# Side-chain changes in a nanobody against a thioesterase

The target is a thioesterase, an enzyme that hydrolyses thioester bonds. The site lies mainly along the helices and extended tail that end the sequence shown, which may be one domain of the protein.

Target: MPNLLEGYPIVTEIPVAWGEMDALNHVNNVVYFRYFETARLDYFAGIGLMEEMQATQTGPVLSETSSRYRRPVTYPDKLLVGSRISELTGDSFVMEYKIVSQQQGAVTTSGTAKVVMFNFKQQKRASLSPSLVEKMVSMQPELAEFAVTTD

Starting nanobody: QVQLVESGGGMVQPGGSLRLSCAASGFTFSNSIMAWVRRAPGKGPEWVSTINPDGSRAYYADSVKGRFTISRDNAKNTLYLQMNSLKPEDTALYYCARVRVYISPSLKIYFHYWGQGTQVTVSS

The two are predicted to dock like this:
Amino acid sequence: MPNLLEGYPIVTEIPVAWGEMDALNHVNNVVYFRYFETARLDYFAGIGLMEEMQATQTGPVLSETSSRYRRPVTYPDKLLVGSRISELTGDSFVMEYKIVSQQQGAVTTSGTAKVVMFNFKQQKRASLSPSLVEKMVSMQPELAEFAVTTD
Amino acid sequence: QVQLVESGGGMVQPGGSLRLSCAASGFTFSNSIMAWVRRAPGKGPEWVSTINPDGSRAYYADSVKGRFTISRDNAKNTLYLQMNSLKPEDTALYYCARVRVYISPSLKIYFHYWGQGTQVTVSS
């Protein structure tokens, strides 16, 4: 099978449940956002974000999310959901998702989430920590491509 | 004090190979994201490759992908770049760099390099 998830450092396997299908016999469109959420949490575990959140009371909040559907997904199936970061700022990042259906051997779905950092104690937006960004770059060394040189 | 000492450069014909090394000291190498950056004559710095601290993930500029391999030996505090199928376009001064991140006032990701670099010259 060609590597349809090249460039996605975290891949989450999700079995499709029969009850996720709607009356049209395909997985309902809102269910895909739960698949993205599960993949996002696997990515966060890989960079230690949840531990940092507990220590600092600063954590991720979704501000936007989207899905684009190429092919419907049906039960039975197993999905491979790739997740990666595509954009960074000082207080936010964008995640990209790609879903591969094992039954179809093809990409069925892509999606995004914009994540902002929020301090729950102060109730306002907060910066990403340098250590968290370093873990993101460690997960995805291509993010260093946007680095600037200093003399 | 941080030191990065590059070596292994030289002159080669197109299609040849070289292996660059970078000896690191003065910081915790095994916890650092490391990179190779090159500067061709008359051009600014160009990112070549980055490797994460345990060496398990590496990424490459499109211009070198498939020809160059970055690696590290954390027991020896040494970074490597294996360069194969060299082209005249690869002629440059090659620097070993540590990746550093700053957030204030805005996110900035830097290549910090301290050595003199090692010259690679590919000519026919």

All structures and binding effects described here are computed, not measured. Numbering runs sequentially along each chain, without an antibody scheme.

In the starting model, the binder's CDR1 and CDR2 loops meet the target mainly between Glu134 and Ala144. CDR3 covers the surface around target Pro130 and Val133 and forms backbone hydrogen bonds with target Val148. Each variant is made from, and compared with, the working design, meaning the best so far.

## 1. A58T, L107G, Y110P

Together, A58T in CDR2 and L107G and Y110P in CDR3 are predicted to be harmful. Binder Ala58 only grazes the target, but Leu107 rests on target Leu88, Thr89 and Val133, and Tyr110 on target Val148 and Thr150. No reliable pose emerges, perhaps because glycine removes packing and proline constrains the backbone.

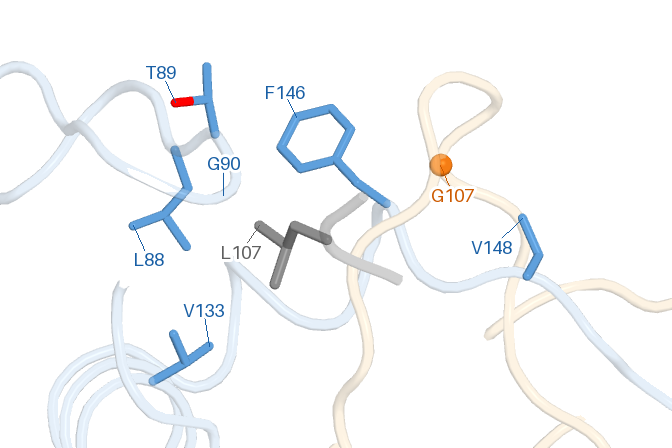
L107G overlaid on the earlier pose, with the old side chain gray, the new residue orange, and target residues including Leu88 and Val133 blue. The close-ups each come from a single predicted structure, whose polar contacts are dashed; the text follows the consensus of the predictions, so the two can differ.

## 2. I103P, Y110Q

The CDR3 pair I103P and Y110Q comes out behind in the prediction. Binder Ile103 normally lies against target Leu128, Ser129 and Pro130. The variant cannot be placed confidently; proline may distort the loop, or glutamine may poorly replace the ring against target Val148.

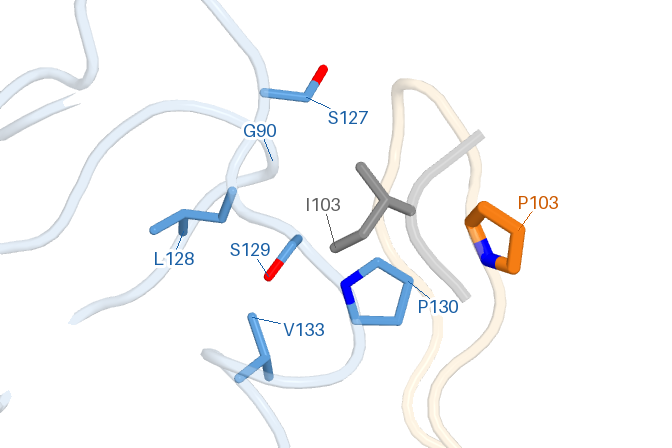
I103P on the earlier pose, near target Leu128 and Pro130.

## 3. R57I

R57I, in CDR2, is predicted to be harmful. The arginine touches target Pro9, Met139 and Pro141 and hydrogen-bonds to the Pro9 backbone. Isoleucine's contacts are uncertain, but its shorter, nonpolar side chain cannot supply that bond, which may explain the loss.

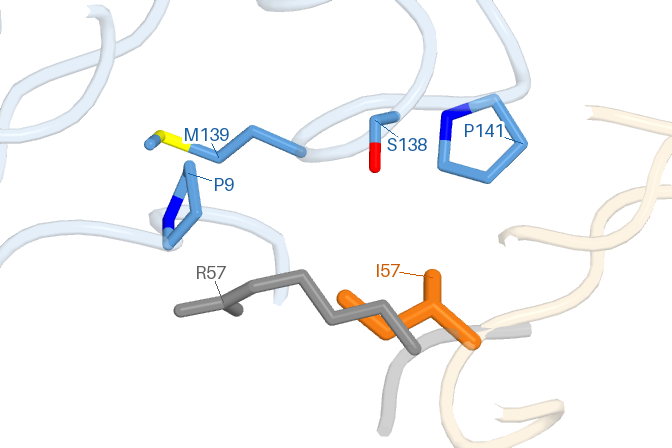
R57I beside target Pro9, Met139 and Pro141.

## 4. V101Y

With V101Y in CDR3, the binder falls behind in the prediction. The valine sits against Pro130, Val133 and Glu134 on a target helix. Tyrosine yields no dependable pose and may be too bulky here.

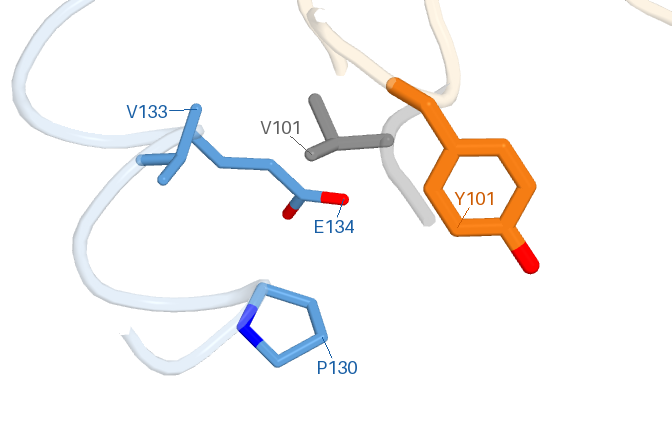
V101Y on the earlier pose, against target Pro130, Val133 and Glu134.

## 5. I33Y, P53N, Y110H

Combining I33Y, P53N and Y110H, one in each CDR, is predicted to do harm. Binder Ile33 meets target Glu134, Val137 and Ser138, and binder Pro53 brushes that serine. Crowding at this helix, or histidine's poorer packing on target Val148, could contribute, but the new arrangement is unresolved.

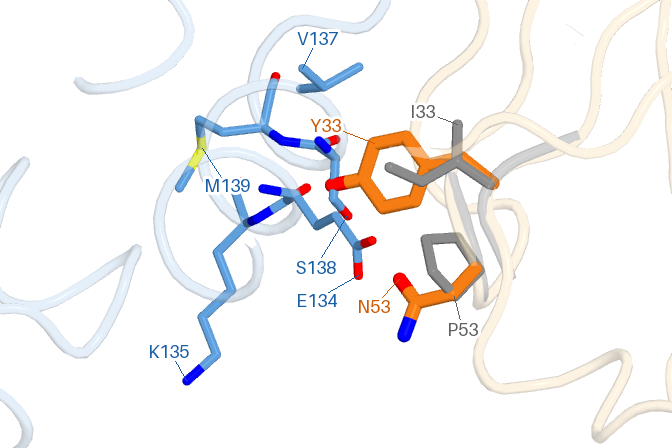
I33Y and P53N on the earlier pose, near target Val137 and Ser138.

## 6. V101N, I103S

V101N with I103S comes out behind in the prediction, so the start remains the working design. Both original side chains give target Pro130 a nonpolar partner. Small polar replacements probably cover it less well, though no trustworthy pose shows this.

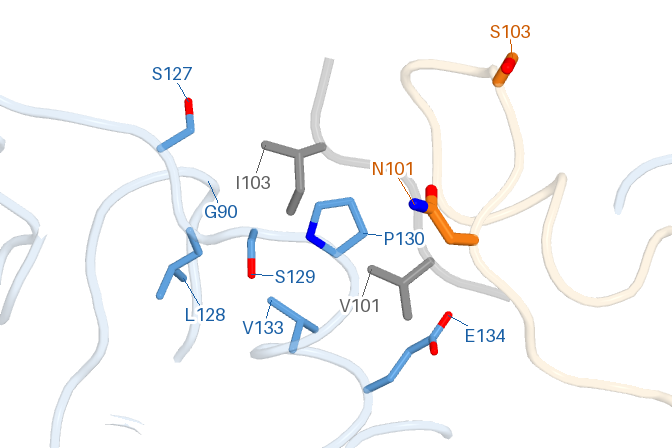
V101N and I103S on the earlier pose, around target Pro130.

## 7. V99L

V99L, in CDR3, is predicted to be very helpful and is carried into the working design. Valine has no consistent target contact, whereas leucine reaches target Glu134 and Val137, suggesting that its extra length fills a gap. The pose also shifts: binder framework residues Val37 and Pro45 gain target Phe146, while binder Trp47 trades target Glu145 for Pro141.

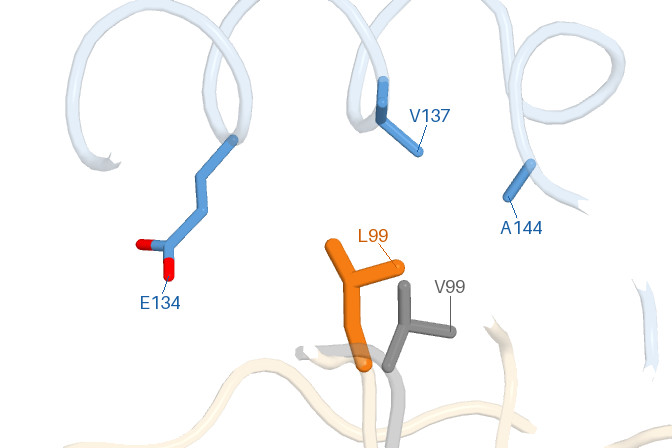
V99L with target Glu134, Val137 and Ala144.

## 8. I33R, L99I, Y110D

The prediction puts I33R, L99I and Y110D far behind the new working design. Beforehand, binder Ile33 and Leu99 touch target Glu134, and binder Tyr110 lies on target Glu145 and Ala147. No credible pose follows. Aspartate may repel that Glu145, arginine may crowd the helix, and isoleucine may lack leucine's reach.

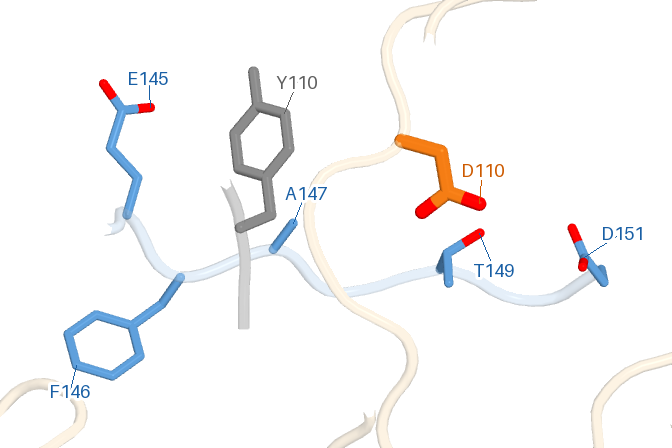
Y110D on the earlier pose, near target Glu145 and Ala147.

## 9. L107G, I109L, H112D

Changing CDR3 by L107G, I109L and H112D is predicted to be very harmful. Binder Ile109 contacts target Val133, Val137 and Ala144, and binder His112 meets target Ala147 and Thr149. Disturbing these while removing the leucine against target Leu88 may loosen the loop, but the new contacts are unknown.

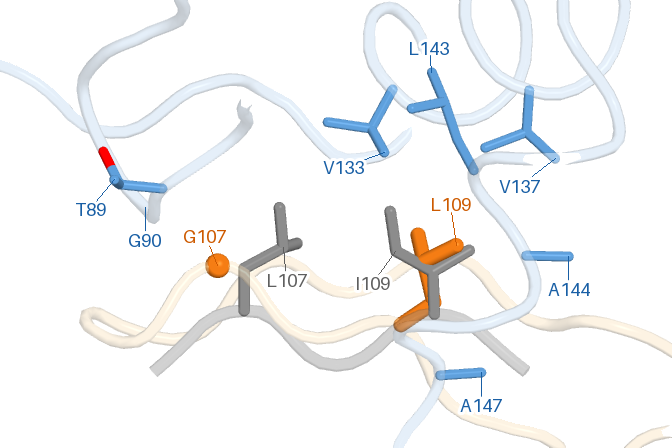
I109L and L107G near target Thr89, Val133 and Ala144.

## 10. V101K

V101K comes out far behind in the prediction. Although target Glu134 offers an opposite charge, the variant has no convincing pose. As with tyrosine, the likely problem is losing a compact, nonpolar fit against target Pro130 and Val133.

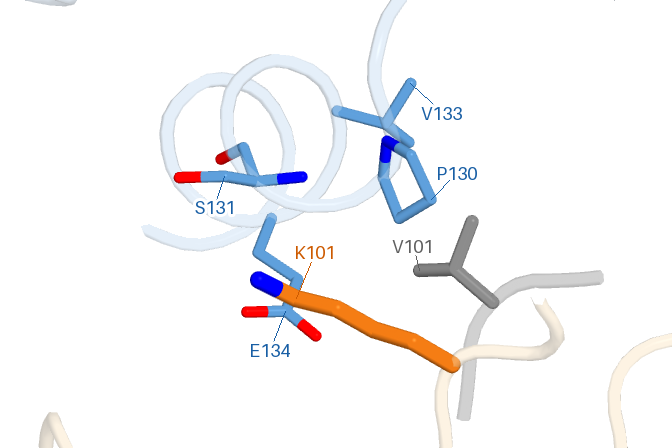
V101K on the earlier pose, beside target Pro130, Val133 and Glu134.

## 11. Y59E

The CDR2 substitution Y59E is predicted to be harmful. Tyrosine rests on target Ser138 and Met139; after a shift in pose, glutamate lies against target Pro141 and Glu142. Repulsion between the neighbouring glutamates is a plausible cause.

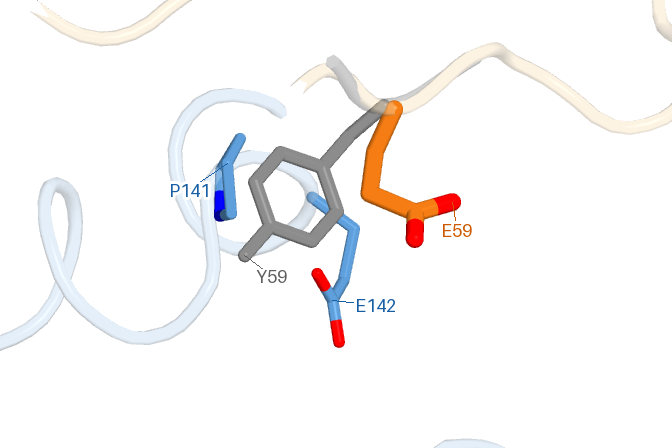
Y59E near target Pro141 and Glu142, with the old binder laid onto the new pose.

## 12. I103S, L107M

Pairing I103S with L107M leaves the binder far behind in the prediction. The isoleucine covers target Leu128 and Pro130, and the leucine target Leu88, Thr89 and Val133. With placement uncertain, either serine's small polar surface or methionine's flexibility could be responsible.

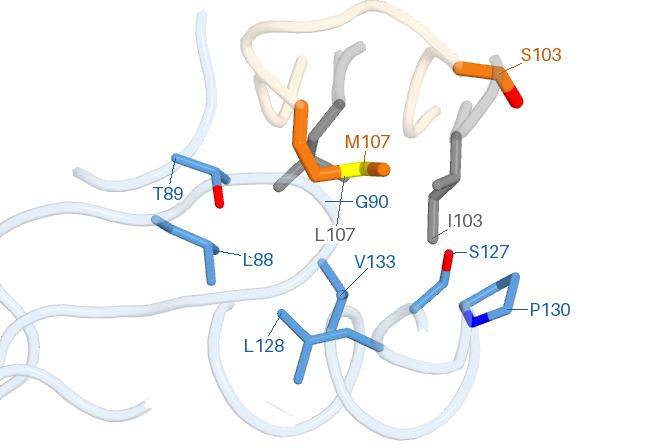
L107M and I103S on the earlier pose, near target Leu88 and Leu128.

## 13. L107G, I109L, Y110S

L107G, I109L and Y110S together are predicted to be very harmful. Glycine and serine remove bulk that lies against target Leu88 and Ala147, respectively. That may explain the lack of a settled pose, but the effect of I109L cannot be separated.

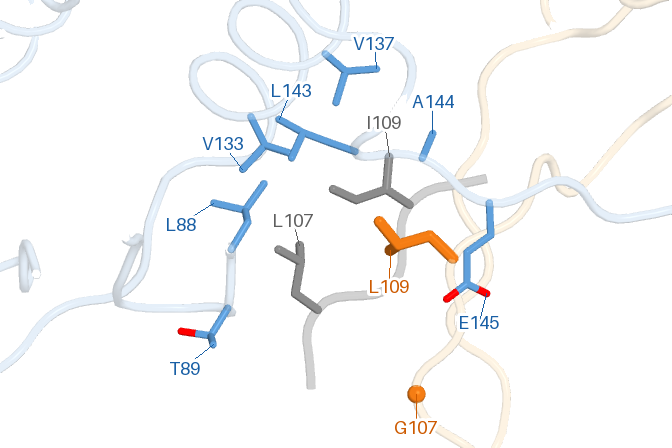
I109L and L107G on the earlier pose, near target Leu88, Val133 and Val137.

## 14. L107G, H112D

L107G with H112D comes out behind in the prediction. In a shifted pose, binder Gly107 forms a backbone hydrogen bond with target Gly90, but leucine's packing is gone. Binder Asp112 loses histidine's contacts with target Ala147 and Thr149. The new bond apparently does not compensate.

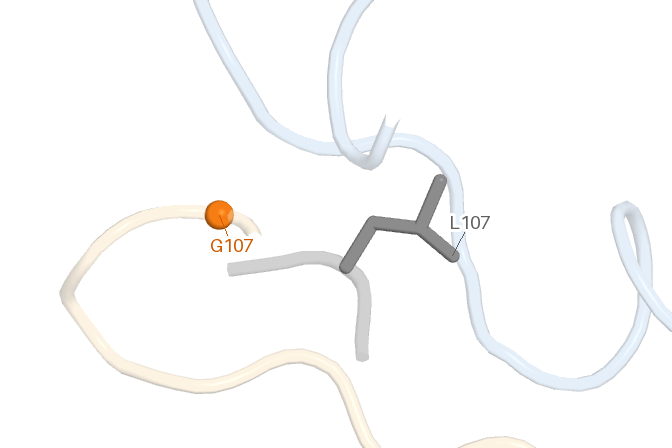
L107G with the old binder laid onto the new pose and no target residue close enough to draw.

## 15. Y59T, I109L

Y59T with I109L is predicted to be helpful, and both enter the working design. The pose shifts, putting binder Thr59 on target Pro141 and Glu142 instead of Ser138 and Met139. Binder Leu109 lies against target Ala144 and Ala147, and its backbone hydrogen bond moves from target Glu145 to Val148. The framework trades target Phe146 for Thr149. This alignment may suit the tail better, though neither substitution earns the credit alone.

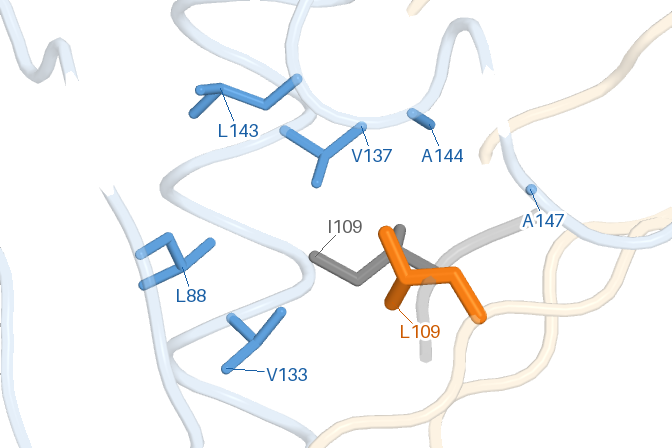
I109L among target Val137, Ala144 and Ala147.

## 16. T59Y, R100D, F111Y

The set T59Y, R100D and F111Y comes out ahead in the prediction and is carried forward. Binder Tyr111 keeps phenylalanine's backbone bonds to target Val148 and Thr150, adding contact with Thr149 and a hydrogen bond to the Ala144 backbone, presumably through its hydroxyl. Restored binder Tyr59 adds target Glu145. Either gain could help; binder position 100 has no lasting contact before or after, leaving its role unexplained.

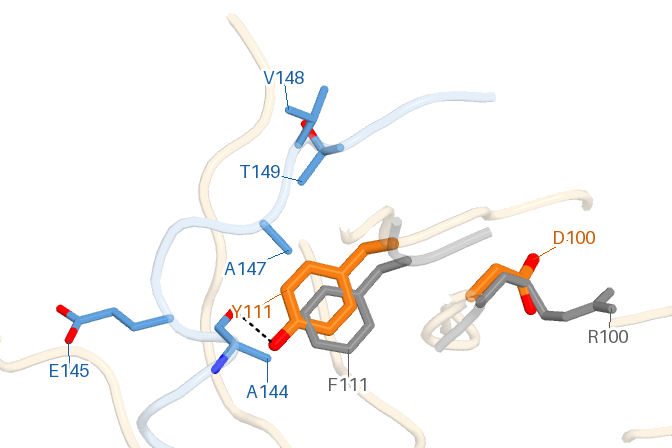
F111Y and R100D with target Ala144, Val148 and Thr149.

## 17. I33N, Y111N

I33N plus Y111N is predicted to be very harmful. Binder Ile33 covers target Glu134 and Val137, and binder Tyr111 lies over target Ala144 and Ala147. Asparagine is probably too small and polar at one or both positions, and the complex cannot be modelled reliably.

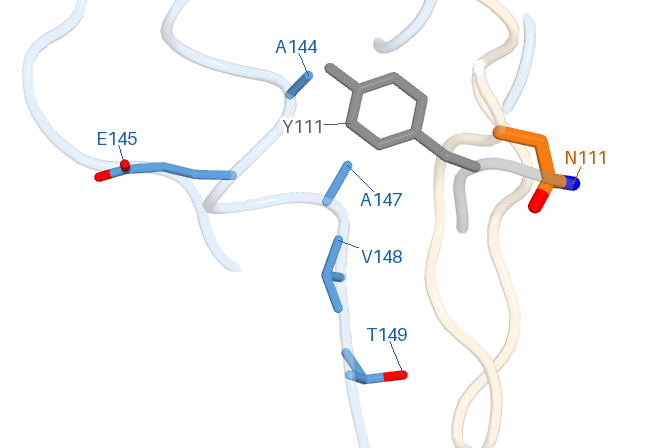
Y111N beside target Ala144 and Ala147.

## 18. L107Y, Y110I

With L107Y and Y110I, the variant falls far behind in the prediction. Tyrosine may crowd leucine's place by target Leu88 and Val133, while isoleucine may not span target Val148 and Thr150 as the ring does. No clear pose distinguishes these possibilities.

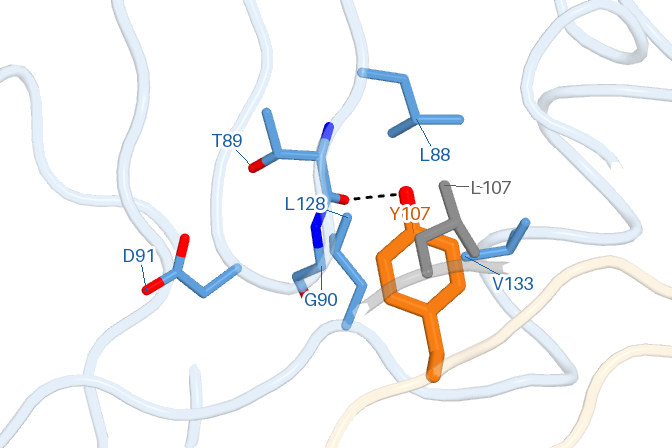
L107Y near target Leu88, Thr89 and Val133.

## What this target wants from a binder

The best design is variant 16, far ahead of the start in the prediction and with a confidently modelled interface. Its net substitutions are V99L, R100D, I109L and F111Y.

Final nanobody: QVQLVESGGGMVQPGGSLRLSCAASGFTFSNSIMAWVRRAPGKGPEWVSTINPDGSRAYYADSVKGRFTISRDNAKNTLYLQMNSLKPEDTALYYCARLDVYISPSLKLYYHYWGQGTQVTVSS

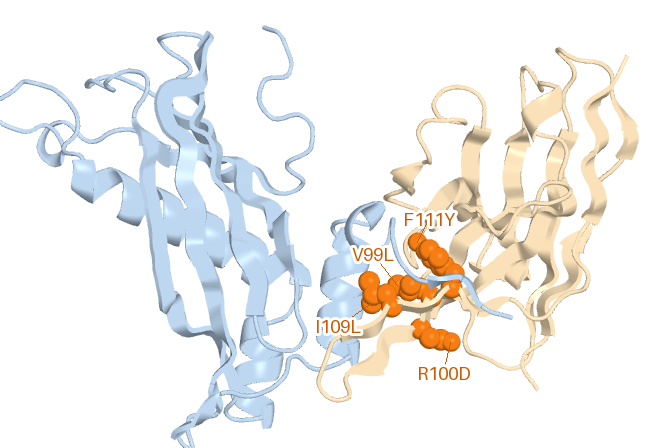
The final complex, with the target pale blue, the binder pale orange and side chains that differ from the start as orange spheres.

The predictions favor nonpolar side chains over the target helix from Pro130 to Ser138 and its surroundings: binder Ile33, Leu99, Val101, Ile103 and Leu107. The clearest evidence supports leucine's reach at 99 and compact valine at 101; the others change only in combinations.

Along the target's tail, the favored design pairs the CDR3 backbone with target Val148 and Thr150, using leucine at 109 and tyrosines at 110 and 111. In CDR2, it keeps long-reaching Arg57 and an uncharged residue at 59, both near target Pro141.

The predictions disfavor tyrosine or lysine at binder position 101, isoleucine at 57, and negative charge at 59 beside target Glu142. They also disfavor combinations that replace the nonpolar and aromatic contacts with glycine, proline or small polar residues.